The target was a family 2 glycosyl transferase from Azotobacter: MDQTSTAIRKKIAIYTAITAGYDHLEEPTYKSTAENIDYLAFTDCDIRSRFWKIIPLDDKYSHLDSVRKARKLKIIGHPALDGYDYTIWIDGNIDIIGNINELLSLLDEHDLVTFKHPIRNCIYDEAMACLRRKKDSIDALKEQVEFLKRQGYPENNGLIESNVLLRKKTAALEQAMNAWWEMVLNRSRRDQLSFNYIAFKHNLNFTVMSDDNAHGNSKYFSFREKHLRRPPAERYSCHYRYSTYRATFYMRKACRKIIRHLTDLIYIGPNGAQSK

The starting minibinder had the sequence: MTKEEKVAAYSENMRELAILVQRQYEALQAGPETAEDFRLLLSLGQGQRSIIEAIIPLGIHVERFKPWLSDVEEFIENAKYALKMAEEQEAANN

The predicted pose of the binder on its target:
């Protein structure tokens, strides 16, 4: 159903958060001109945009680290979103490349729509990936895994890719979102390590799209490149600069090997799980 | 201390050194790379080698630490080479 052709009066907020300047705020590739869709960016930085409505964060967020600050906005939202019927969260590194209005009918039957993880279906495997990629502290990740095991949460019981969240406002969703935030606040800050447990515990009415995720084949979303101010090759354009780039490449590879041992070490000890 | 207690204590030291490698890895991703960055990495590798060389004779978890020692030796050699290249680049730029 075309939103404009049905005269639907749902107000929609597409929103993101930029904290501590870690992401660049860029315009979506696909921009809706519909008057019922607003684009909001929440930030604690001095960021300007001709496209995004910039909403500065006040000092009430100052007690949170920058990651949890962004996660609170992602999971709970902000009072500026109270006037909208639907919200669409995107991570700061996500571009919109297609007409997301085509997805909104999924909210007729579900309170939350997101994406299936493209590779993994297990929170425990995701925790291992987080350790290998240093997405949180070792202690926080071990505590998260131990908690889930104490709850009897099964292996291979689903995993989302949470970089896009389509939501409608219901009391049931609000309860699940509050519970999800409590997990992120008090345990691992990696929200993918708690969502499927919370959804199971609260019987959350959600669904996943298996073929439309940002990992490459999405009709609607794509990842942006935004980690380095310039490509490494441009940094090393003179003849000695290339030899330094090559040496740095092998040094980075050696670092990753050491970091992998850090991940494996969490399973060495009398009380830890042994690595297989 | 028992052998098991010594290995546990050394494993904690290895954890801390590997965390520092992880932090330096992040810094290298942000660029630019300097000779001082590679001096720090070299020191971290040398520290890890010394600790693993103390662990292995104790005979506990050797199957985990021998591959780690091999990777630390490679890490040290790469750090030495990267330091040399960075020093040459910095001298050429001055």
């Amino acid at each position: 159903m075309d939103q404009t052709s049905t005269a639907i009066r749902k107000k929609i907020a597409i929103y993101t958060a930029i904290t501590a300047g870690y992401d660049h705020l860029e315009e979506p590739t696909y921009k809706s001109t519909a008057e019922n869709i607003d684009y909001l960016a929440f930030t604690d930085c001095d960021i300007r945009s001709r496209f995004w409505k910039i909403i500065p964060l006040d000092d009430k967020y100052s007690h949170l680290d920058s990651v949890r600050k962004a996660r609170k906005l992602k999971i709970i939202g902000h009072p500026a979103l109270d006037g909208y019927d639907y919200t669409i969260w995107i991570d700061g590194n996500i571009d919109i490349i297609g007409n997301i209005n085509e997805l909104l009918s999924l909210l007729d039957e579900h309170d939350l729509v997101t994406f299936k993880h493209p590779i993994r279906n297990c929170i425990y495997d995701e925790a291992m990936a987080c350790l290998r990629r240093k997405k949180d502290s070792i202690d926080a990740l071990k505590e998260q895994v131990e908690f889930l095991k104490r709850q009897g949460y099964p292996e291979n019981n689903g995993l989302i890719e949470s970089n896009v969240l389509l939501r409608k406002k219901t009391a049931a969703l609000e309860q699940a979102m509050n519970a999800w935030w409590e997990m992120v606040l008090n345990r691992s800050r990696r929200d993918q390590l708690s969502f499927n447990y919370i959804a199971f515990k609260h019987n959350l009415n959600f669904t996943v799209m298996s073929d439309d995720n940002a990992h490459g084949n999405s009709k609607y979303f794509s990842f942006r490149e935004k980690h380095l101010r310039r490509p490494p090759a441009e940094r090393y354009s003179c003849h000695y600069r290339y030899s330094t780039y090559r040496a740095t490449f092998y040094m980075r590879k050696a670092c990753r090997k050491i970091i992998r041992h850090l991940t494996d070490l969490i399973y060495i000890g009398p009380n830890g799980a042994q690595s297989k | 201390m028992t052998k098991e207690e010594k290995v546990a204590a050394y494993s904690e030291n290895m954890r801390e050194l590997a965390i520092l490698v992880q932090r330096q890895y992040e810094a290298l991703q942000a660029g630019p790379e300097t000779a001082e960055d590679f001096r720090l990495l070299l020191s971290l590798g040398q520290g890890q080698r010394s600790i693993i060389e103390a662990i292995i004779p104790l005979g506990i978890h050797v199957e985990r630490f021998k591959p780690w020692l091999s990777d630390v030796e490679e890490f040290i050699e790469n750090a030495k080479y990267a330091l040399k290249m960075a020093e040459e680049q910095e001298a050429a730029n001055n």

All structures and binding effects described here were predicted computationally, not measured.

In the first candidate, changing binder Tyr25 to Lys, Pro32 to Lys, Gln48 to Val and Ala79 to Phe was predicted to destabilize the complex greatly. Tyr25 had lain against target Arg252, Cys255, Arg256 and Ile259, and Ala79 against target Met251. No reliable binding mode emerged, but a lysine near two arginines and a bulky ring in place of a methyl group were both plausible liabilities. The starting design remained the parent, the best design so far and the basis for the next candidate.

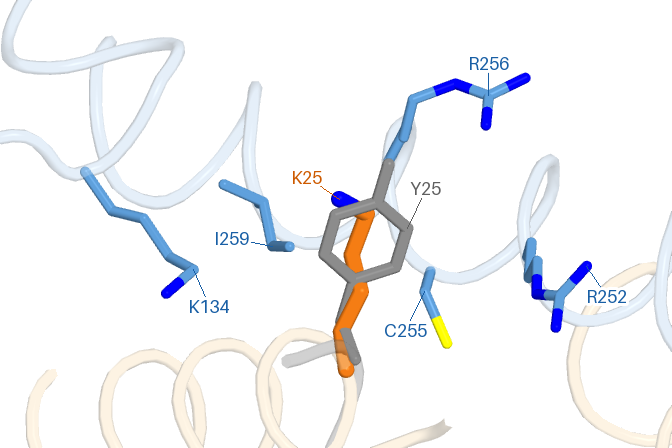
Binder Tyr25 to Lys, with the old side chain in gray, the new one in orange, and target residues including Arg252, Cys255, Arg256 and Ile259 in blue. These views use one predicted model apiece and draw its polar contacts as dashes; the description keeps to bonds found in a majority of the models.

Substituting Arg15 to Leu and Glu33 to Met left predicted binding about the same. In a shifted pose, Leu15 still met target Leu262 and exchanged Leu265 for Ile266. Met33 lost the glutamate's contact with target Thr248 and its salt bridge to Arg252, while binder Leu28 and Pro32 gained packing that may have compensated. The parent was kept.

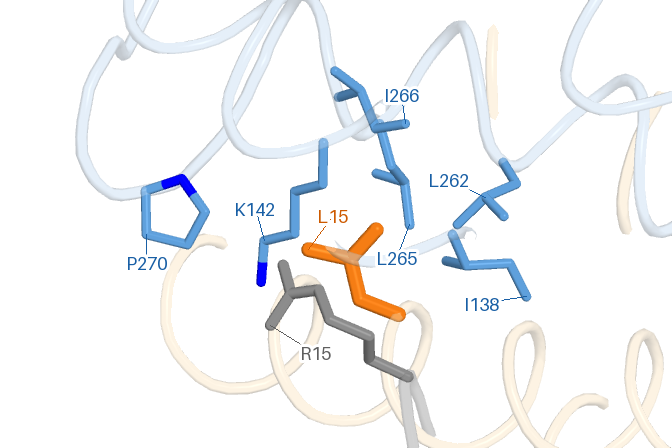
Binder Arg15 to Leu, shown with target Leu262, Leu265 and Ile266.

Ala30 to Tyr with Gly31 to Trp had no clear effect on predicted stability and was not retained. Neither original residue had a consistent partner, whereas Tyr30 reached target Tyr124 and hydrogen-bonded to Glu155, and Trp31 rested on target Leu141 and Lys142. The pose moved and binder Glu33 lost its contacts, possibly offsetting the added aromatic surface.

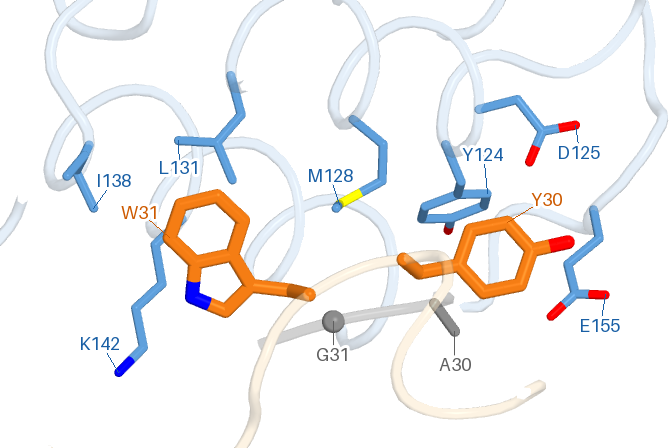
Binder Ala30 to Tyr and Gly31 to Trp, with target Tyr124, Lys142 and Glu155.

With Ala30 to Phe, Glu33 to Lys, Trp68 to Gly and Ala79 to Leu, predicted binding was much weaker. The candidate could not be placed confidently on the target. Glycine removed the ring that had covered target His261 and Leu265 and may have loosened the binder's third helix. Lys33 also reversed the charge that had paired with target Arg252.

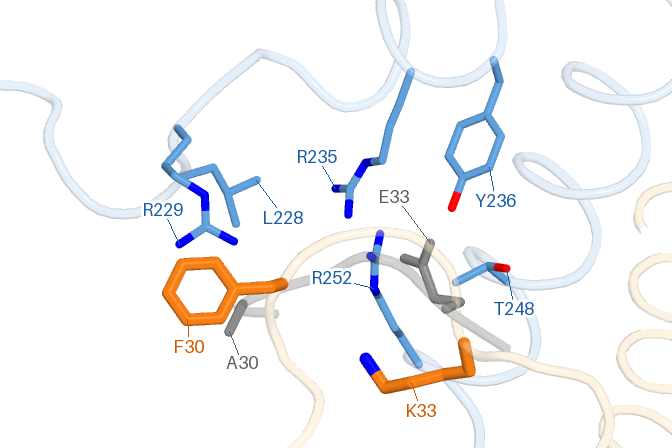
Binder Glu33 to Lys and Ala30 to Phe, with target Tyr236, Thr248 and Arg252.

The pairing of Ser11 to Leu and Leu41 to Tyr was predicted to destabilize the complex. Leu11 engaged target Leu265, which serine had only grazed, and Tyr41 in the second helix kept the leucine's partners, target Met251 and Cys255. However, the binder shifted and its Met85 left target Ala247, suggesting that the larger, more polar tyrosine was awkward to accommodate.

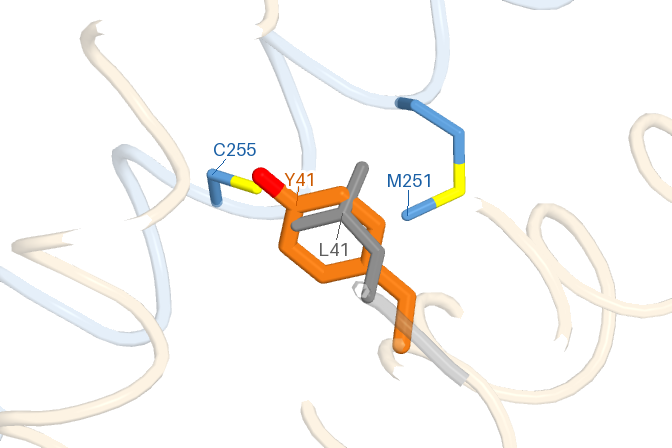
Binder Leu41 to Tyr beside target Met251 and Cys255.

Val21 to Phe together with Pro67 to Tyr gave weaker predicted binding. Val21, in the first helix, had fitted against target Cys255 and Ile258, while Pro67 only brushed target His261. A ring at position 21 may have been too large, although the new geometry was too uncertain to show this.

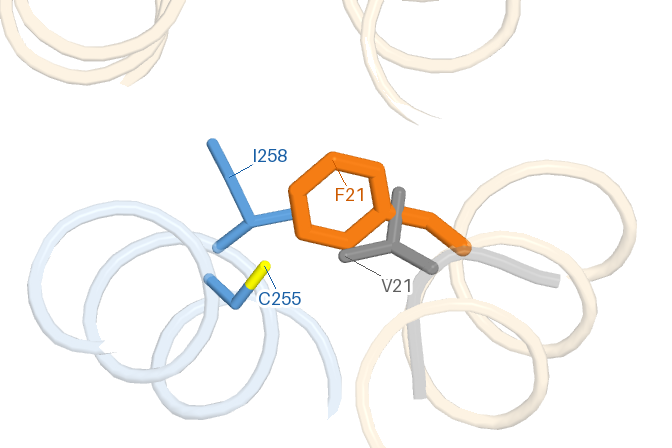
Binder Val21 to Phe, shown with target Cys255 and Ile258.

Changing Glu33 to Asp and Tyr81 to Leu made little difference to predicted binding, so the parent stayed. The shorter Asp33 hydrogen-bonded to target Thr248 but did not bridge to Arg252, and Leu81 gave up target Ala247 for a glancing contact with Arg246. Again the salt bridge was lost without evident cost, implying that it was dispensable.

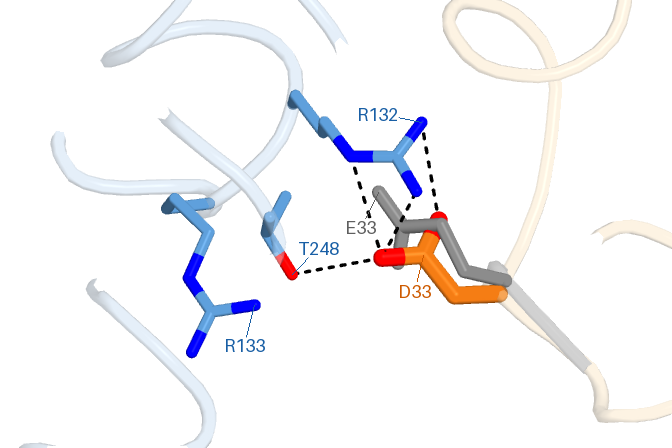
Binder Glu33 to Asp, with target Arg132, Arg133 and Thr248.

A candidate carrying Gln29 to Phe, Glu33 to Ile and Trp68 to Leu was predicted to bind more weakly. Its placement was unresolved. Since other replacements of Glu33 had been tolerated, the loss of a broad aromatic face against target His261 and Leu265 was a likelier cause, though Phe29 could have contributed.

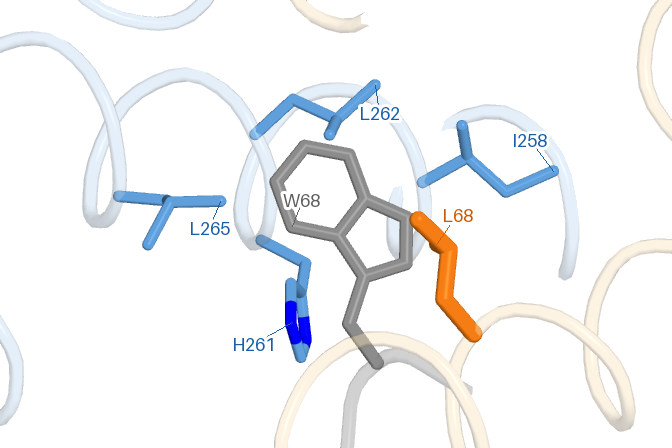
Binder Trp68 to Leu among target Ile258, His261, Leu262 and Leu265.

Combining Leu28 to Asp, Leu41 to Met, Gln48 to Leu and Ala79 to Leu was predicted to destabilize the complex severely, and gave no dependable pose. Binder Leu41 and Ala79 had both touched target Met251, so altering them together may have spoiled the fit around it. Leu28 had hydrogen-bonded to target Arg252 through its backbone, an interaction that needed no acidic side chain.

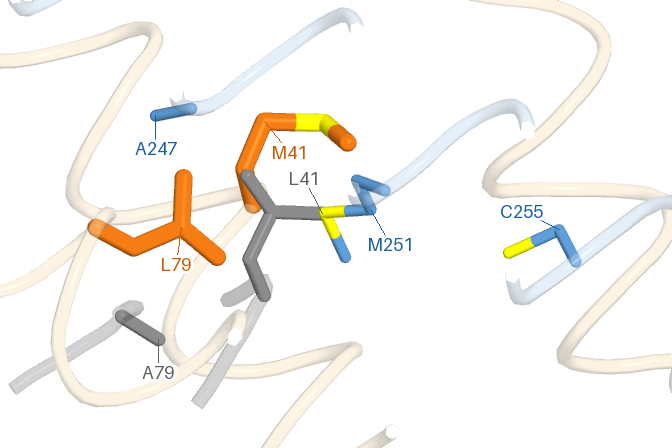
Binder Leu41 to Met and Ala79 to Leu, with target Ala247, Met251 and Cys255.

After Gln22 to Leu and Leu41 to Val, predicted binding was weaker. Gln22 had contacted target Ile259, but the new contacts could not be assigned reliably. Valine is shorter than leucine and less suited to helices, and it may have fallen short of target Met251 and Cys255.

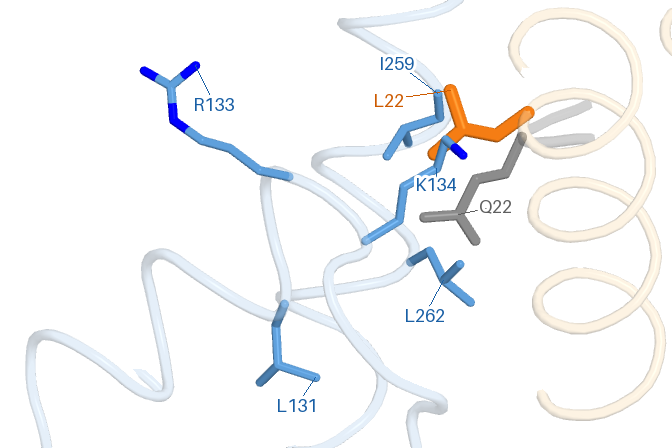
Binder Gln22 to Leu, shown with target Ile259 and Leu262.

Four substitutions in the third helix, Arg64 to Asn, Phe65 to Tyr, Glu74 to Leu and Phe75 to Pro, were predicted to destabilize the complex. Glu74 had formed a salt bridge with target Lys257, and Phe75 had spanned target Met251, Ala254, Cys255 and Ile258. No convincing arrangement was found, plausibly because proline both removed that ring and disrupted the helix.

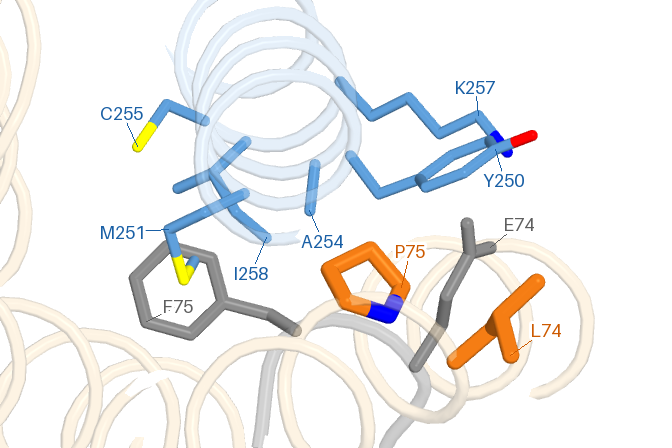
Binder Phe75 to Pro and Glu74 to Leu, with target Met251, Ala254, Cys255, Lys257 and Ile258.

With Ser11 to Asp, His61 to Leu and Asn78 to Glu, predicted binding was stronger. Leu61, in a loop, kept target Ile268 and added Leu265, a good chemical match for that aliphatic patch. Glu78 retained target Tyr250 but not Met251, and Asp11 had no stable partner. As the binder repositioned, its Met14 reached target Leu265 and its Val21 moved from target Cys255 to Ile259 and Leu262, while binder Ile19 and Gln22 lost contacts. The gain could not be assigned to one substitution, and all three entered the new parent.

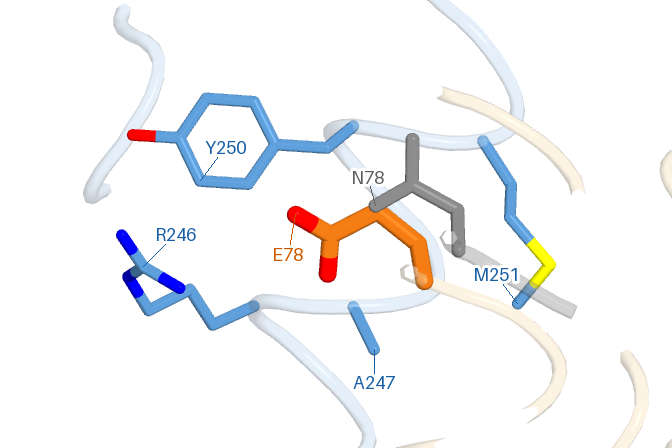
Binder Asn78 to Glu, shown with target Tyr250 and Met251.

Tyr25 to Val with Ala79 to Leu made predicted binding much weaker than that of the new parent. Val25 still touched target Ile259, and Leu79 pressed on target Met251, which alanine only skimmed in this pose. Yet binder Val21, Leu41 and Leu61 lost target Ile259, Met251 and Leu265, respectively. Bulk at position 79 may have wedged the surfaces apart, although losing the Tyr25 ring could also have mattered.

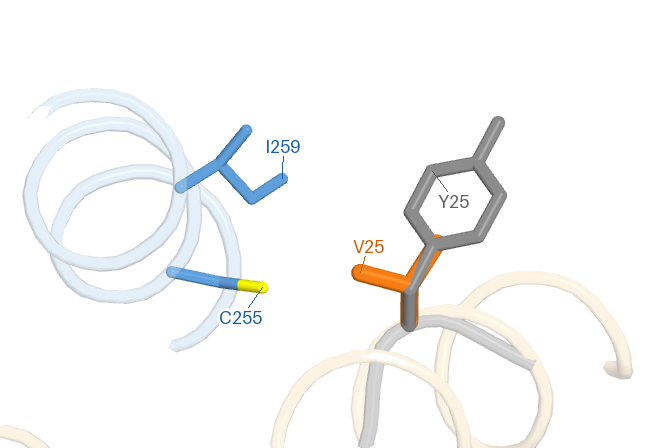
Binder Tyr25 to Val, with target Cys255 and Ile259.

The pairing of Gln24 to Glu and Ala86 to Gly was predicted to stabilize the complex and was carried forward. Position 24 still lay against target Cys255, and position 86 remained at the fringe of target Tyr240. Binder Tyr25 regained target Cys255, while binder Met14 and Leu61 lost target Leu265. These contacts did not explain the improvement.

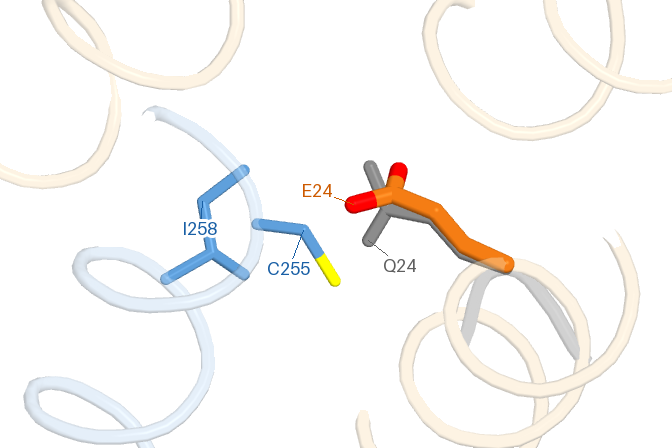
Binder Gln24 to Glu, shown with target Cys255 and Ile258.

Substituting Tyr25 to Phe and Met85 to Ala left predicted stability essentially unchanged, and neither was adopted. Phe25 kept target Ile259 but lost Cys255, and Ala85 kept target Tyr240 but lost Ser243. Binder Met14 and Leu61 returned to target Leu265, perhaps balancing these losses.

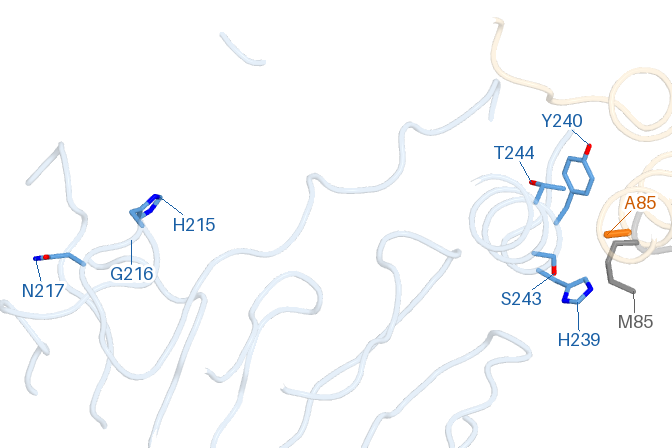
Binder Met85 to Ala, with target Tyr240, Ser243 and Thr244.

A candidate carrying Glu12 to Lys, Ala35 to Pro, Trp68 to Phe and Tyr81 to Phe was predicted to bind more strongly and became the parent. Phe68 preserved the tryptophan's contacts with target Ile258, His261, Leu262 and Leu265, suggesting that a smaller ring sufficed. Pro35 met target Tyr236, Phe81 stayed on target Ser243, and Lys12 made no lasting contact. Binder Met14 and Leu61 regained target Leu265, and binder Leu17 reached target Leu262. This added hydrophobic packing may account for the gain, but no substitution was tested alone.

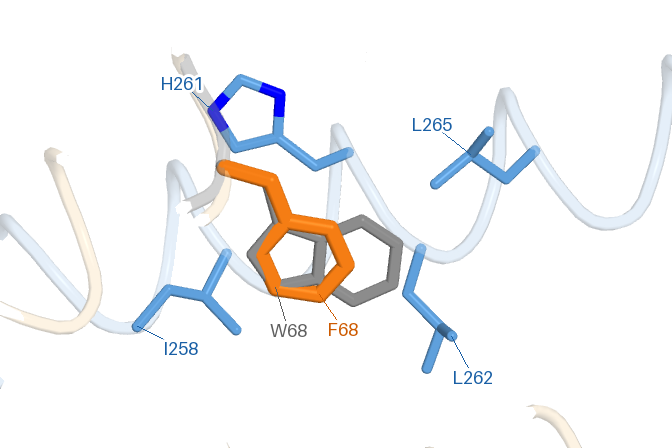
Binder Trp68 to Phe among target Ile258, His261, Leu262 and Leu265.

That candidate was the best overall, with a confidently modelled interface and far stronger predicted binding than the starting design. It had acquired Asp11, Lys12, Glu24, Pro35, Leu61, Phe68, Glu78, Phe81 and Gly86, giving the sequence: MTKEEKVAAYDKNMRELAILVQREYEALQAGPETPEDFRLLLSLGQGQRSIIEAIIPLGILVERFKPFLSDVEEFIEEAKFALKMGEEQEAANN

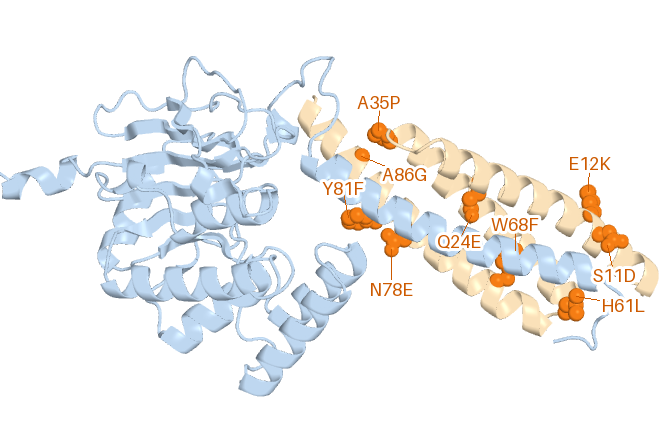
The final complex, with the target in pale blue, the binder in pale orange and side chains that differ from the start as orange spheres.

Overall, the predictions favored a close, largely hydrophobic fit along the target helix from Tyr240 to Ile268. Binder Leu28, Phe38, Leu41 and Phe75 surrounded target Met251. A compact Val21 and an aromatic residue at binder position 68 covered target Ile258 and Leu262, and a ring at position 25 met target Ile259. Nonpolar Met14, Leu61 and Phe65 of the binder gathered around target Leu265, while Pro35 rested on target Tyr236 at the other end. Binder Asp71 and Gln89 supplied hydrogen bonds to target His261 and Ser237, respectively.

Because substitutions always came in groups, preferences at single positions remain inferences. The predictions most consistently favored keeping binder Ala79 small, since every large predicted loss involved a bulkier residue there. They also disfavored candidates that removed the ring at position 25 or 68, replaced Leu41, enlarged Val21 or put proline at position 75. The Glu33 salt bridge and extra aromatics at positions 30 and 31 offered no clear predicted benefit.